The target was an ESX-1 secretion-associated protein: MGEYKFDINGMSPDARQEAANAARTTLKFKDGYGVELAGDMLRARDMIVSQLEVIGSDHDLGLGQLPSGQAAADHYQKQRQNAVSALLKIRDHYQSHADHFIATEMLFRNTEERNTGRINPYKDGKATVGY

The starting design was a 94-residue minibinder: MKEEKKVLKALKKIYKKFEKLGDVKDPVMDLLKPTIKKFKDKGFKDEGELFKKILKEDEEFFKDFIKQKKNLLKSIKIQIKKIKKLEEKEEEEE

Computed backbone of the complex, before any changes:
Amino acid sequence: MGEYKFDINGMSPDARQEAANAARTTLKFKDGYGVELAGDMLRARDMIVSQLEVIGSDHDLGLGQLPSGQAAADHYQKQRQNAVSALLKIRDHYQSHADHFIATEMLFRNTEERNTGRINPYKDGKATVGY
Amino acid sequence: MKEEKKVLKALKKIYKKFEKLGDVKDPVMDLLKPTIKKFKDKGFKDEGELFKKILKEDEEFFKDFIKQKKNLLKSIKIQIKKIKKLEEKEEEEE
Repeated sequence: MGEYKFDINGMSPDARQEAANAARTTLKFKDGYGVELAGDMLRARDMIVSQLEVIGSDHDLGLGQLPSGQAAADHYQKQRQNAVSALLKIRDHYQSHADHFIATEMLFRNTEERNTGRINPYKDGKATVGY
Repeated sequence: MKEEKKVLKALKKIYKKFEKLGDVKDPVMDLLKPTIKKFKDKGFKDEGELFKKILKEDEEFFKDFIKQKKNLLKSIKIQIKKIKKLEEKEEEEE
């Protein structure tokens, strides 16, 4: 079980605008729906992080210390760095969507509070998401 | 000769370890299936386009990772072959 502390003011202006646009058109992001979707994205992110831990822990298997292995070590490290970069992009992809879903729900609930009087628990722009 | 055998053993060990790397794509998609189904079943026009974008980006990112993994494994195999040739030459000279 994970915990994610979100603050909408940490988002870029463009990302906040995308969430605001989504909130204006989303009738189905009611009570906790965006937080549930964010939880799915955060779990996917953590699966990628576990793969990053595997590939990141192997760069020092002694390959670069062997005299005849230096060219192999150079090729290995370059290709390993490329694979790490690809996994980092996947991690950031899921993180970005988690943030988007949380922000969309926050902004949608602000509109619902004005229209219905139902209190928005996220009006400070902060949320703690259990996933 | 001894050094080539050590390098060869290390390369084979690395190859086996990384051959299994990246088997997360299918488990990630299984985790996301309920979310995907919610978007499809509700017919969200604007969220449907967001969902299509998410799915396309996910497929593109994993495709790029699989390409980098193939390049990594190929690089290791080429070095294994190169080191095996050096080992054979040194054994003949001994």

The site was a long, mostly helical surface, met by three binder helices. Its middle was largely hydrophobic, built around target Met47, Ile48, Ile55, Tyr76, Ile90 and Tyr94. The target's acidic Glu36 and Asp40 lay toward one end, and its loop carrying Leu61, Leu63 and Leu66 toward the other.

All structures and binding outcomes here were computed, and none was measured. Each variant was made from and compared with the best design so far, called the reference. Mutations always refer to the binder.

## Variant 1: Ile14Leu

Ile14Leu, in helix 1, was predicted to bind better than the starting design. Isoleucine had rested against target Leu61 and Tyr76, whereas leucine met Leu61 and His59. Binder Leu72 also gained contact with target Ile55. The two side chains are equal in size, so shape probably mattered beside this loop. The variant became the reference.

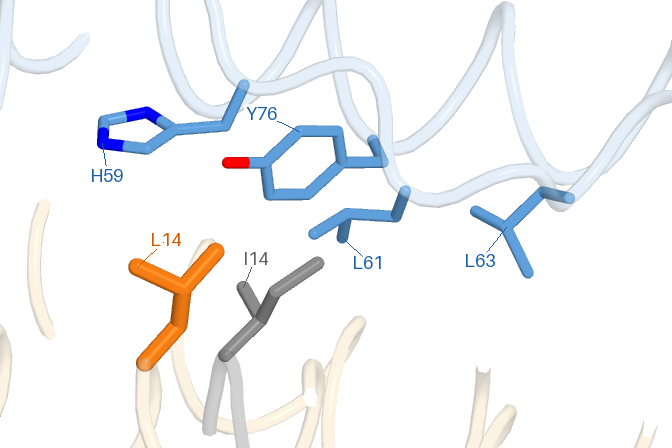
Ile14Leu, with the old side chain gray, the new one orange, and target His59, Leu61, Leu63 and Tyr76 blue. In every panel, a dashed line is a polar contact in that particular model; the discussion ignores those that don't recur across predictions.

## Variant 2: Val28Ile/Asp58Ser

Val28Ile/Asp58Ser gave a predicted gain. In helix 2, isoleucine kept valine's contacts with target Ala44 and Tyr94 and added Met47 and Ile48. In helix 3, serine preserved aspartate's hydrogen bond to target Tyr94. Fuller packing or removal of a charge from hydrophobic surroundings could each have helped. Both mutations were carried forward.

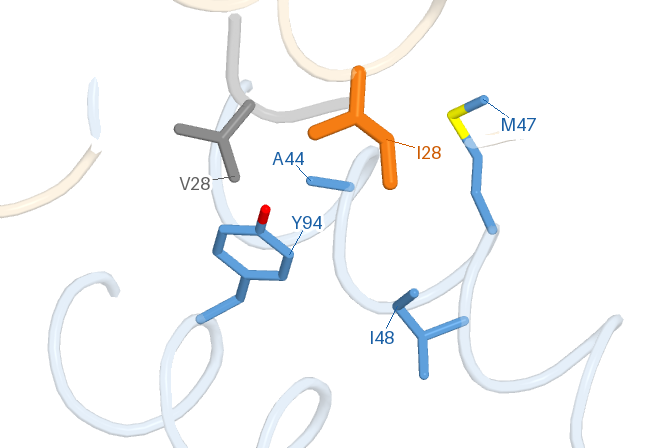
Val28Ile among target Ala44, Met47, Ile48 and Tyr94, with the old binder laid onto the new pose.

## Variant 3: Lys17Tyr/Leu21Lys/Ile83Gln

The predicted effect of Lys17Tyr/Leu21Lys/Ile83Gln was strongly negative. Binder Leu21, in the first loop, had covered target Gln51, Val54 and Ile55, but lysine reached only Val54. Tyrosine at 17 traded a hydrogen bond to target Ser57 for bonds to His59 and the Val54 backbone, while position 83 lost a marginal contact. Putting a charge beside hydrophobic residues was a plausible cause, though not an isolated one.

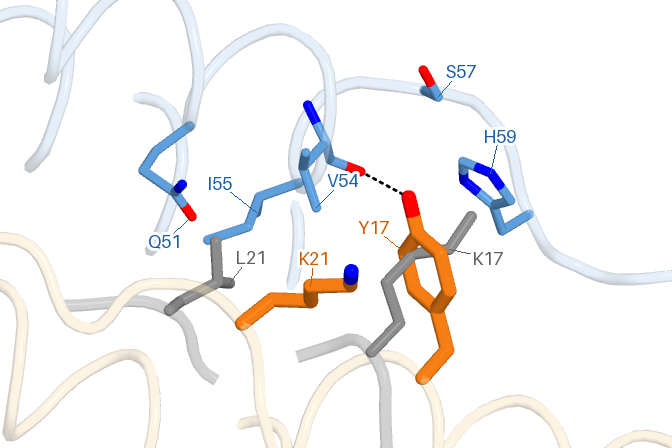
Lys17Tyr/Leu21Lys beside target Gln51, Val54, Ile55, Ser57 and His59.

## Variant 4: Phe39Leu

Phe39Leu left predicted binding about the same, and the reference stood. Both side chains leaned on target Leu37 from helix 2, suggesting that this contact did not require an aromatic ring.

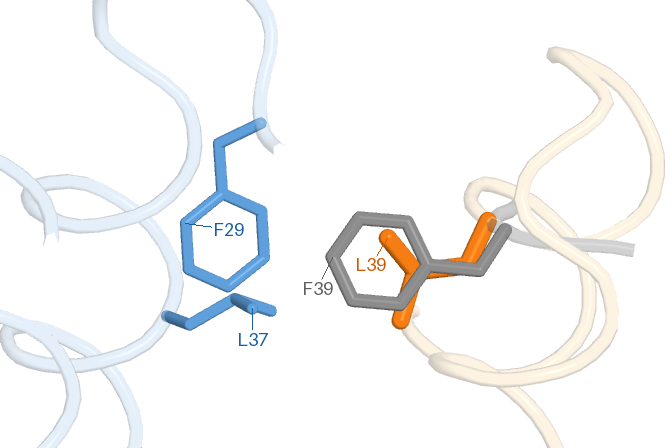
Phe39Leu with target Phe29 and Leu37.

## Variant 5: Leu14Met/Ile54Tyr/Gln79Glu

Leu14Met/Ile54Tyr/Gln79Glu had a neutral predicted effect. Methionine kept target Asp58 and Leu61 but lost Tyr76. In helix 3, tyrosine kept target His97 and Phe101 but lost Met41, and glutamate stayed on target Ala72 while exchanging His75 for Leu63. Enough of the original packing apparently survived.

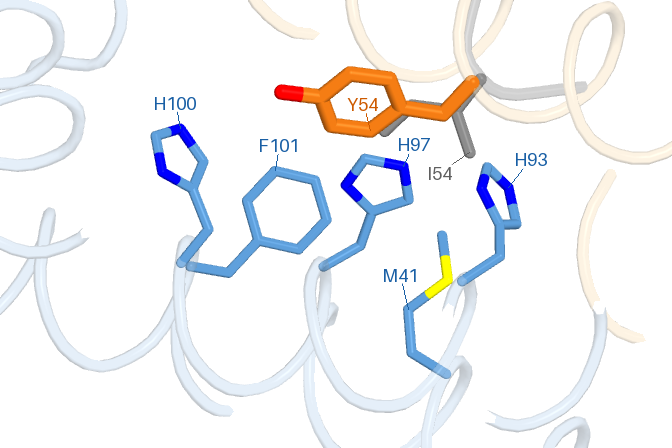
Ile54Tyr near target Met41, His93, His97, His100 and Phe101.

## Variant 6: Ser58Lys

Ser58Lys produced a large predicted loss. Serine had hydrogen-bonded to target Tyr94, whereas lysine lay against target His100 and the binder shifted. Since aspartate had also made that bond, the position seemed to suit a short hydrogen-bonding side chain, with little room for a long, positive one.

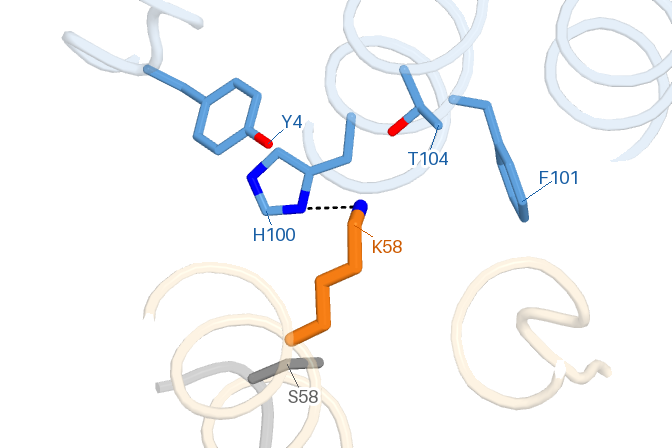
Ser58Lys with target Tyr4, His100, Phe101 and Thr104, the old binder overlaid on the new pose.

## Variant 7: Gln79Met

Gln79Met was predicted to bind worse. The binder's glutamine had sat against target Ala72 and His75. Methionine instead met target Tyr76, Gln79 and Arg80, in a different pose. Given that glutamate had been tolerated, a polar tip here may have helped keep helix 3 in register.

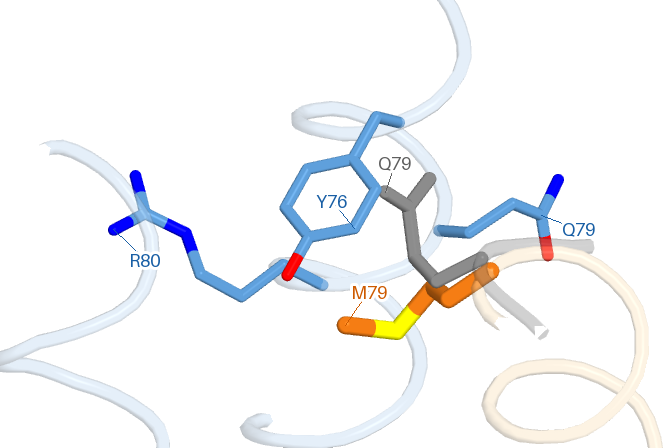
Gln79Met against target Tyr76, Gln79 and Arg80, with the old binder superimposed on the new pose.

## Variant 8: Leu21Ile/Phe44Leu/Phe51Leu

Little change was predicted for Leu21Ile/Phe44Leu/Phe51Leu. Isoleucine preserved the contacts with target Gln51, Val54 and Ile55. Leucine at loop position 44 lost target Lys30 and only grazed Tyr33, and leucine at 51 kept target Leu37 but lost Met41 and Phe101. The contacts did not explain why this thinner packing was tolerated.

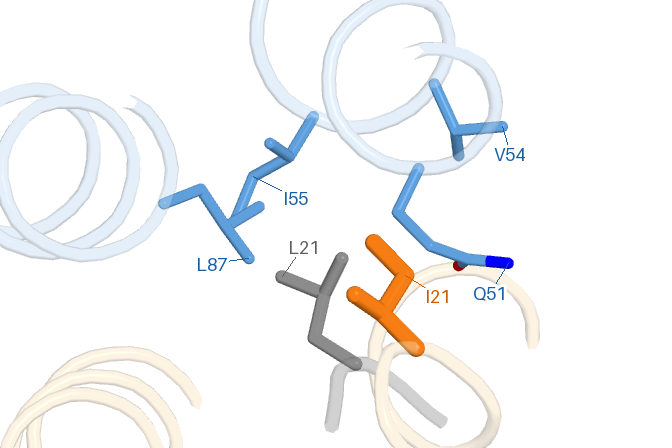
Leu21Ile beside target Gln51, Val54, Ile55 and Leu87.

## Variant 9: Ile28Ser/Glu47Met

Ile28Ser/Glu47Met brought a predicted loss. Serine formed a hydrogen bond to target Tyr94 but no longer reached Met47 or Ile48. Early in helix 3, methionine gave up glutamate's hydrogen bond to the target Lys28 backbone and its packing against Leu27 and Phe29. Either set of losses could have been responsible.

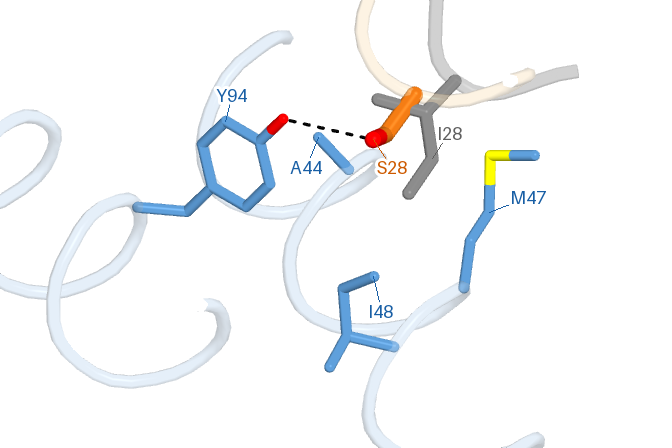
Ile28Ser among target Ala44, Met47, Ile48 and Tyr94.

## Variant 10: Leu11Lys/Ile28Val

Leu11Lys/Ile28Val was predicted to bind about as well as the reference. Leucine in helix 1 had contacted target Leu63 and Ala72, whereas lysine only brushed Leu61 and Leu63. Valine retained target Met47 and Tyr94 but not Ala44 or Ile48. A smaller branched hydrophobe thus appeared adequate at 28, at least in this pairing.

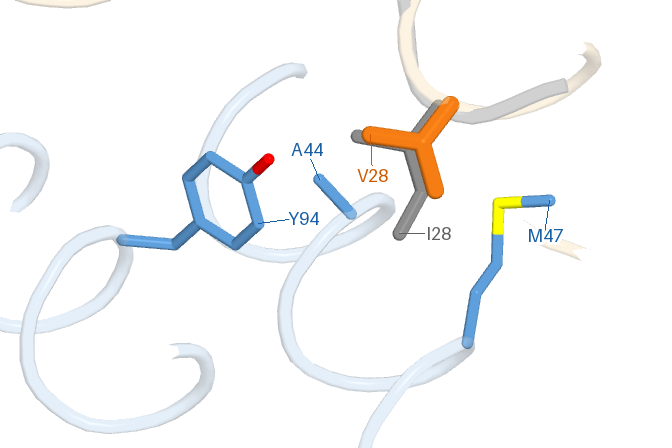
Ile28Val with target Ala44, Met47 and Tyr94, the old binder overlaid on the new pose.

## Variant 11: Phe39Leu/Leu50Ala/Leu72Phe

For Phe39Leu/Leu50Ala/Leu72Phe, the predicted effect was negative. Alanine at 50 lost leucine's contacts with target Leu27 and Phe101. Phenylalanine at 72 kept target Tyr76 and Gln79 but swapped Arg80 for His75. Phe39Leu still touched target Leu37 and had been neutral alone, so the two helix 3 mutations were the likelier causes.

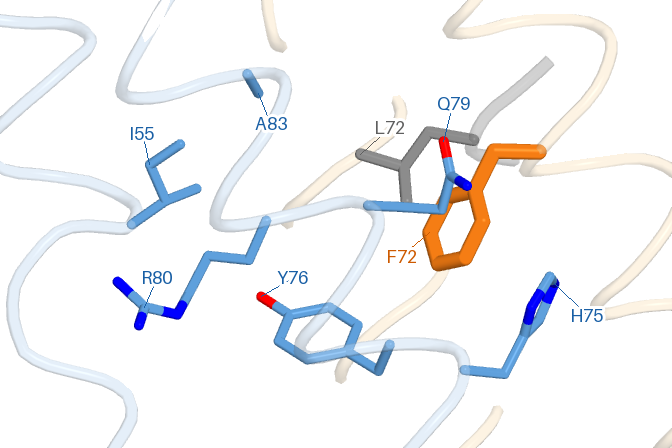
Leu72Phe near target Ile55, His75, Tyr76, Gln79, Arg80 and Ala83.

## Variant 12: Leu31Met/Asn71Leu

Leu31Met/Asn71Leu gave neither a predicted gain nor a loss. Methionine in helix 2 added target Ala44 to the existing Arg43 contact, and position 71 only skimmed target Gln79 before and after. Both positions seemed too peripheral for these changes to matter.

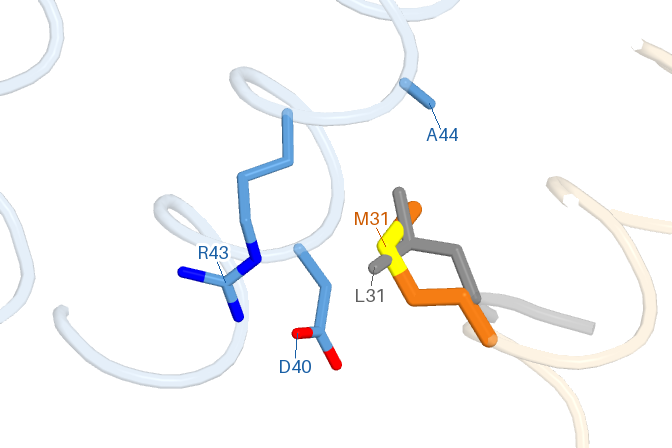
Leu31Met beside target Asp40, Arg43 and Ala44.

## Variant 13: Leu21Val

With Leu21Val, predicted binding was essentially unchanged. The shorter side chain lost target Gln51 but still covered Val54 and Ile55. Leucine and isoleucine had also covered that pair and lysine had not, which suggested it was the contact that counted.

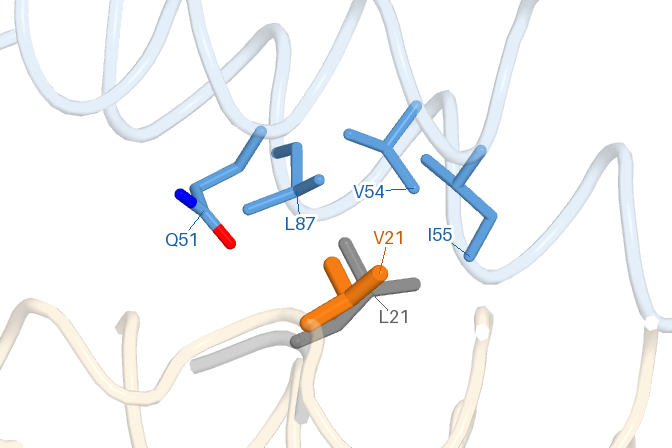
Leu21Val with target Gln51, Val54, Ile55 and Leu87.

## Variant 14: Leu32Phe/Phe65His/Gln79His

Leu32Phe/Phe65His/Gln79His was predicted to bind far worse. The pose shifted, and position 32 moved from target Asp40 and Met41 to Tyr94. Histidine at 65 lost phenylalanine's hold on target Ala83, Ala86 and Leu87, and histidine at 79 left target Ala72 and His75. Extra bulk at 32 or a polar ring on the hydrophobic patch may have unseated the binder, but the mutations were not separated.

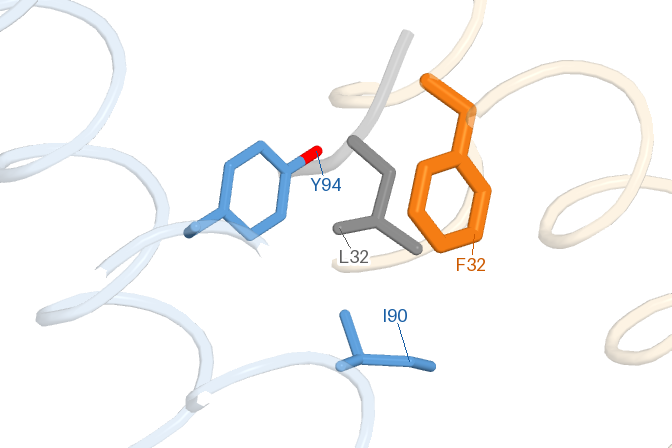
Leu32Phe near target Ile90 and Tyr94, with the old binder laid onto the new pose.

## Variant 15: Leu11Tyr/Ser75Ala

A large predicted loss followed Leu11Tyr/Ser75Ala. Tyrosine kept target Ala72 but lost Leu63, alanine in helix 3 lost serine's contact with target Tyr76, and the binder shifted. Flexible lysine had been tolerated at 11, so a rigid ring may have fitted poorly, although Ser75Ala could also have contributed.

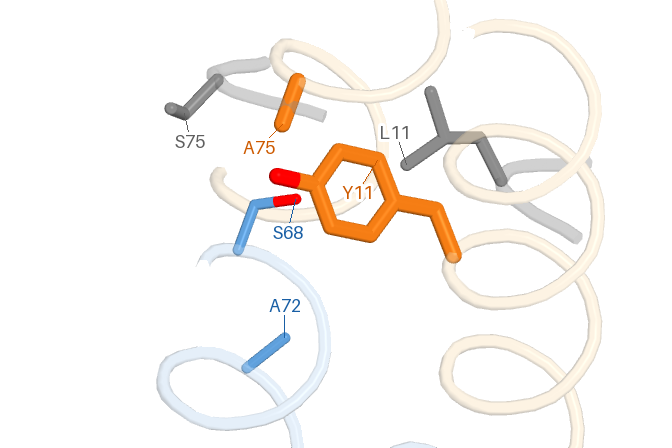
Leu11Tyr/Ser75Ala with target Ser68 and Ala72, the old binder superimposed on the new pose.

## Variant 16: Glu3Val/Ile28Tyr

Glu3Val/Ile28Tyr had a strongly negative predicted effect. Tyrosine hydrogen-bonded to target Tyr94 but abandoned Ala44, Met47 and Ile48. Valine, near the binder's N-terminus, lost glutamate's hydrogen bonds to target Ser68. Those bonds had also vanished in neutral variants, making an oversized residue at 28 the more likely explanation.

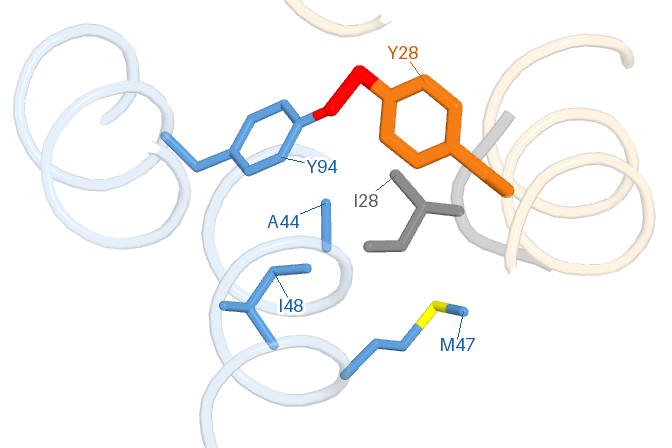
Ile28Tyr among target Ala44, Met47, Ile48 and Tyr94.

## Variant 17: Thr35Lys/Ile54Val/Leu86Glu

Thr35Lys/Ile54Val/Leu86Glu was predicted to bind better. Lysine in helix 2 kept threonine's contact with target Leu37 and added salt bridges to Glu36 and Asp40. Valine retained target Met41, His97 and the backbone hydrogen bond to His93 but lost Phe101, while position 86 stayed off the interface. Charge pairing was the most plausible source of the gain, though it was not tested alone. All three mutations entered the reference.

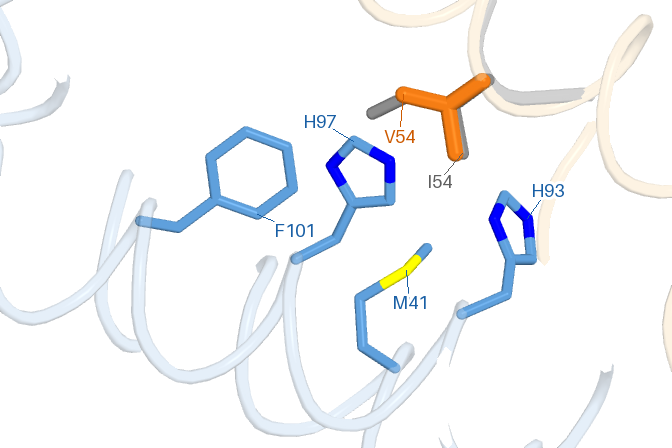
Ile54Val beside target Met41, His93, His97 and Phe101.

## Variant 18: Ile28Met/Lys38His/Val54Gln

Against the new reference, Ile28Met/Lys38His/Val54Gln showed a large predicted loss. Methionine kept target Tyr94 but left Ala44, Met47 and Ile48 for Met41. Histidine replaced a salt bridge to target Glu36 with a hydrogen bond to Tyr33, and glutamine bonded to target His97 but lost Met41. The new hydrogen bonds apparently could not repay the lost packing and charge pairing.

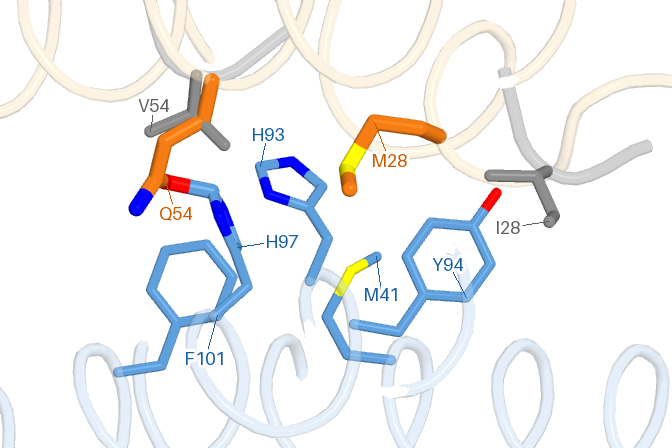
Ile28Met/Val54Gln with target Met41, His93, Tyr94, His97 and Phe101, the old binder overlaid on the new pose.

## Variant 19: Leu11Gln/Ile28Tyr

Leu11Gln/Ile28Tyr was predicted to bind much worse. Glutamine touched target Leu61, as leucine did in this reference. Tyrosine again lost target Ala44, Met47 and Ile48, settling on Met41 and Tyr94, and binder Lys38 lost its salt bridge to target Glu36. The repeated pattern pointed to position 28 without proving it.

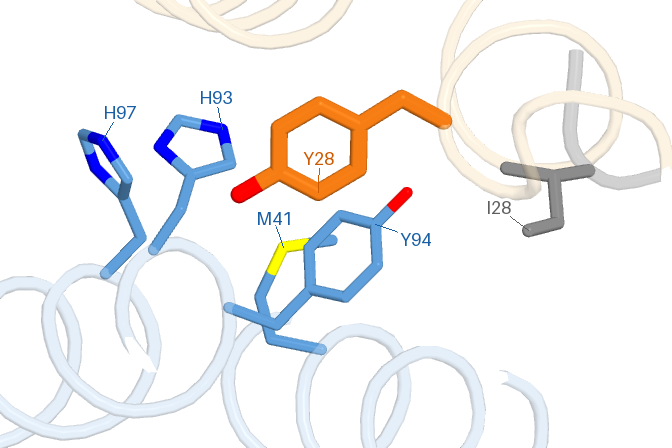
Ile28Tyr near target Met41, His93, Tyr94 and His97, with the old binder laid onto the new pose.

## The final design

Variant 17 was the best overall, carrying Ile14Leu/Val28Ile/Thr35Lys/Ile54Val/Asp58Ser/Leu86Glu. It was predicted to bind far better than the starting design, with a confidently modelled interface.

Its sequence was: MKEEKKVLKALKKLYKKFEKLGDVKDPIMDLLKPKIKKFKDKGFKDEGELFKKVLKESEEFFKDFIKQKKNLLKSIKIQIKKIKKEEEKEEEEE

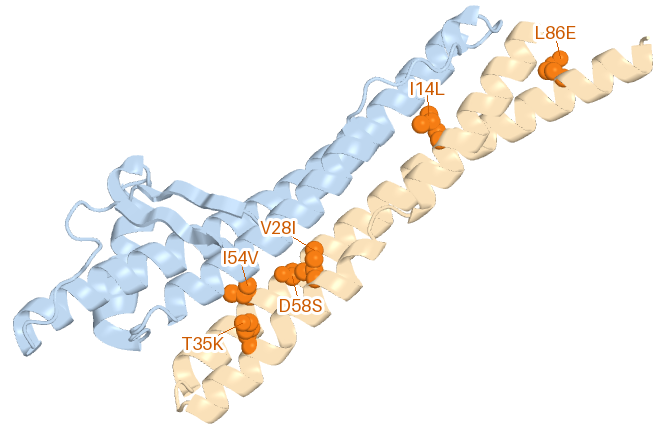
The final complex, with the target pale blue, the binder pale orange and side chains that differ from the start as orange spheres.

## What the target wanted

The predictions favored compact hydrophobic side chains through the middle of the site. Binder position 28 suited isoleucine or valine against target Met47 and Tyr94, position 21 suited leucine, isoleucine or valine over target Val54 and Ile55, and position 14 preferred leucine to isoleucine beside target Leu61. Along helix 3, the best design retained binder Phe61, Phe62, Phe65 and Leu72 against the target helix running from Tyr76 to Ile90.

The favored polar residues were a short hydrogen-bonding one at binder position 58, facing target Tyr94, lysines at 35 and 38 by the target's acidic patch, and glutamine or glutamate at 79.

The clearest mutations to avoid were Ser58Lys and Gln79Met, each a predicted loss alone. Combined mutations also argued, less directly, against serine, methionine or tyrosine at 28, lysine at 21, histidine at 65, alanine at 50, and aromatic rings at 11, 32 or 72. Variants that gained hydrogen bonds while surrendering hydrophobic packing were repeatedly predicted to bind worse.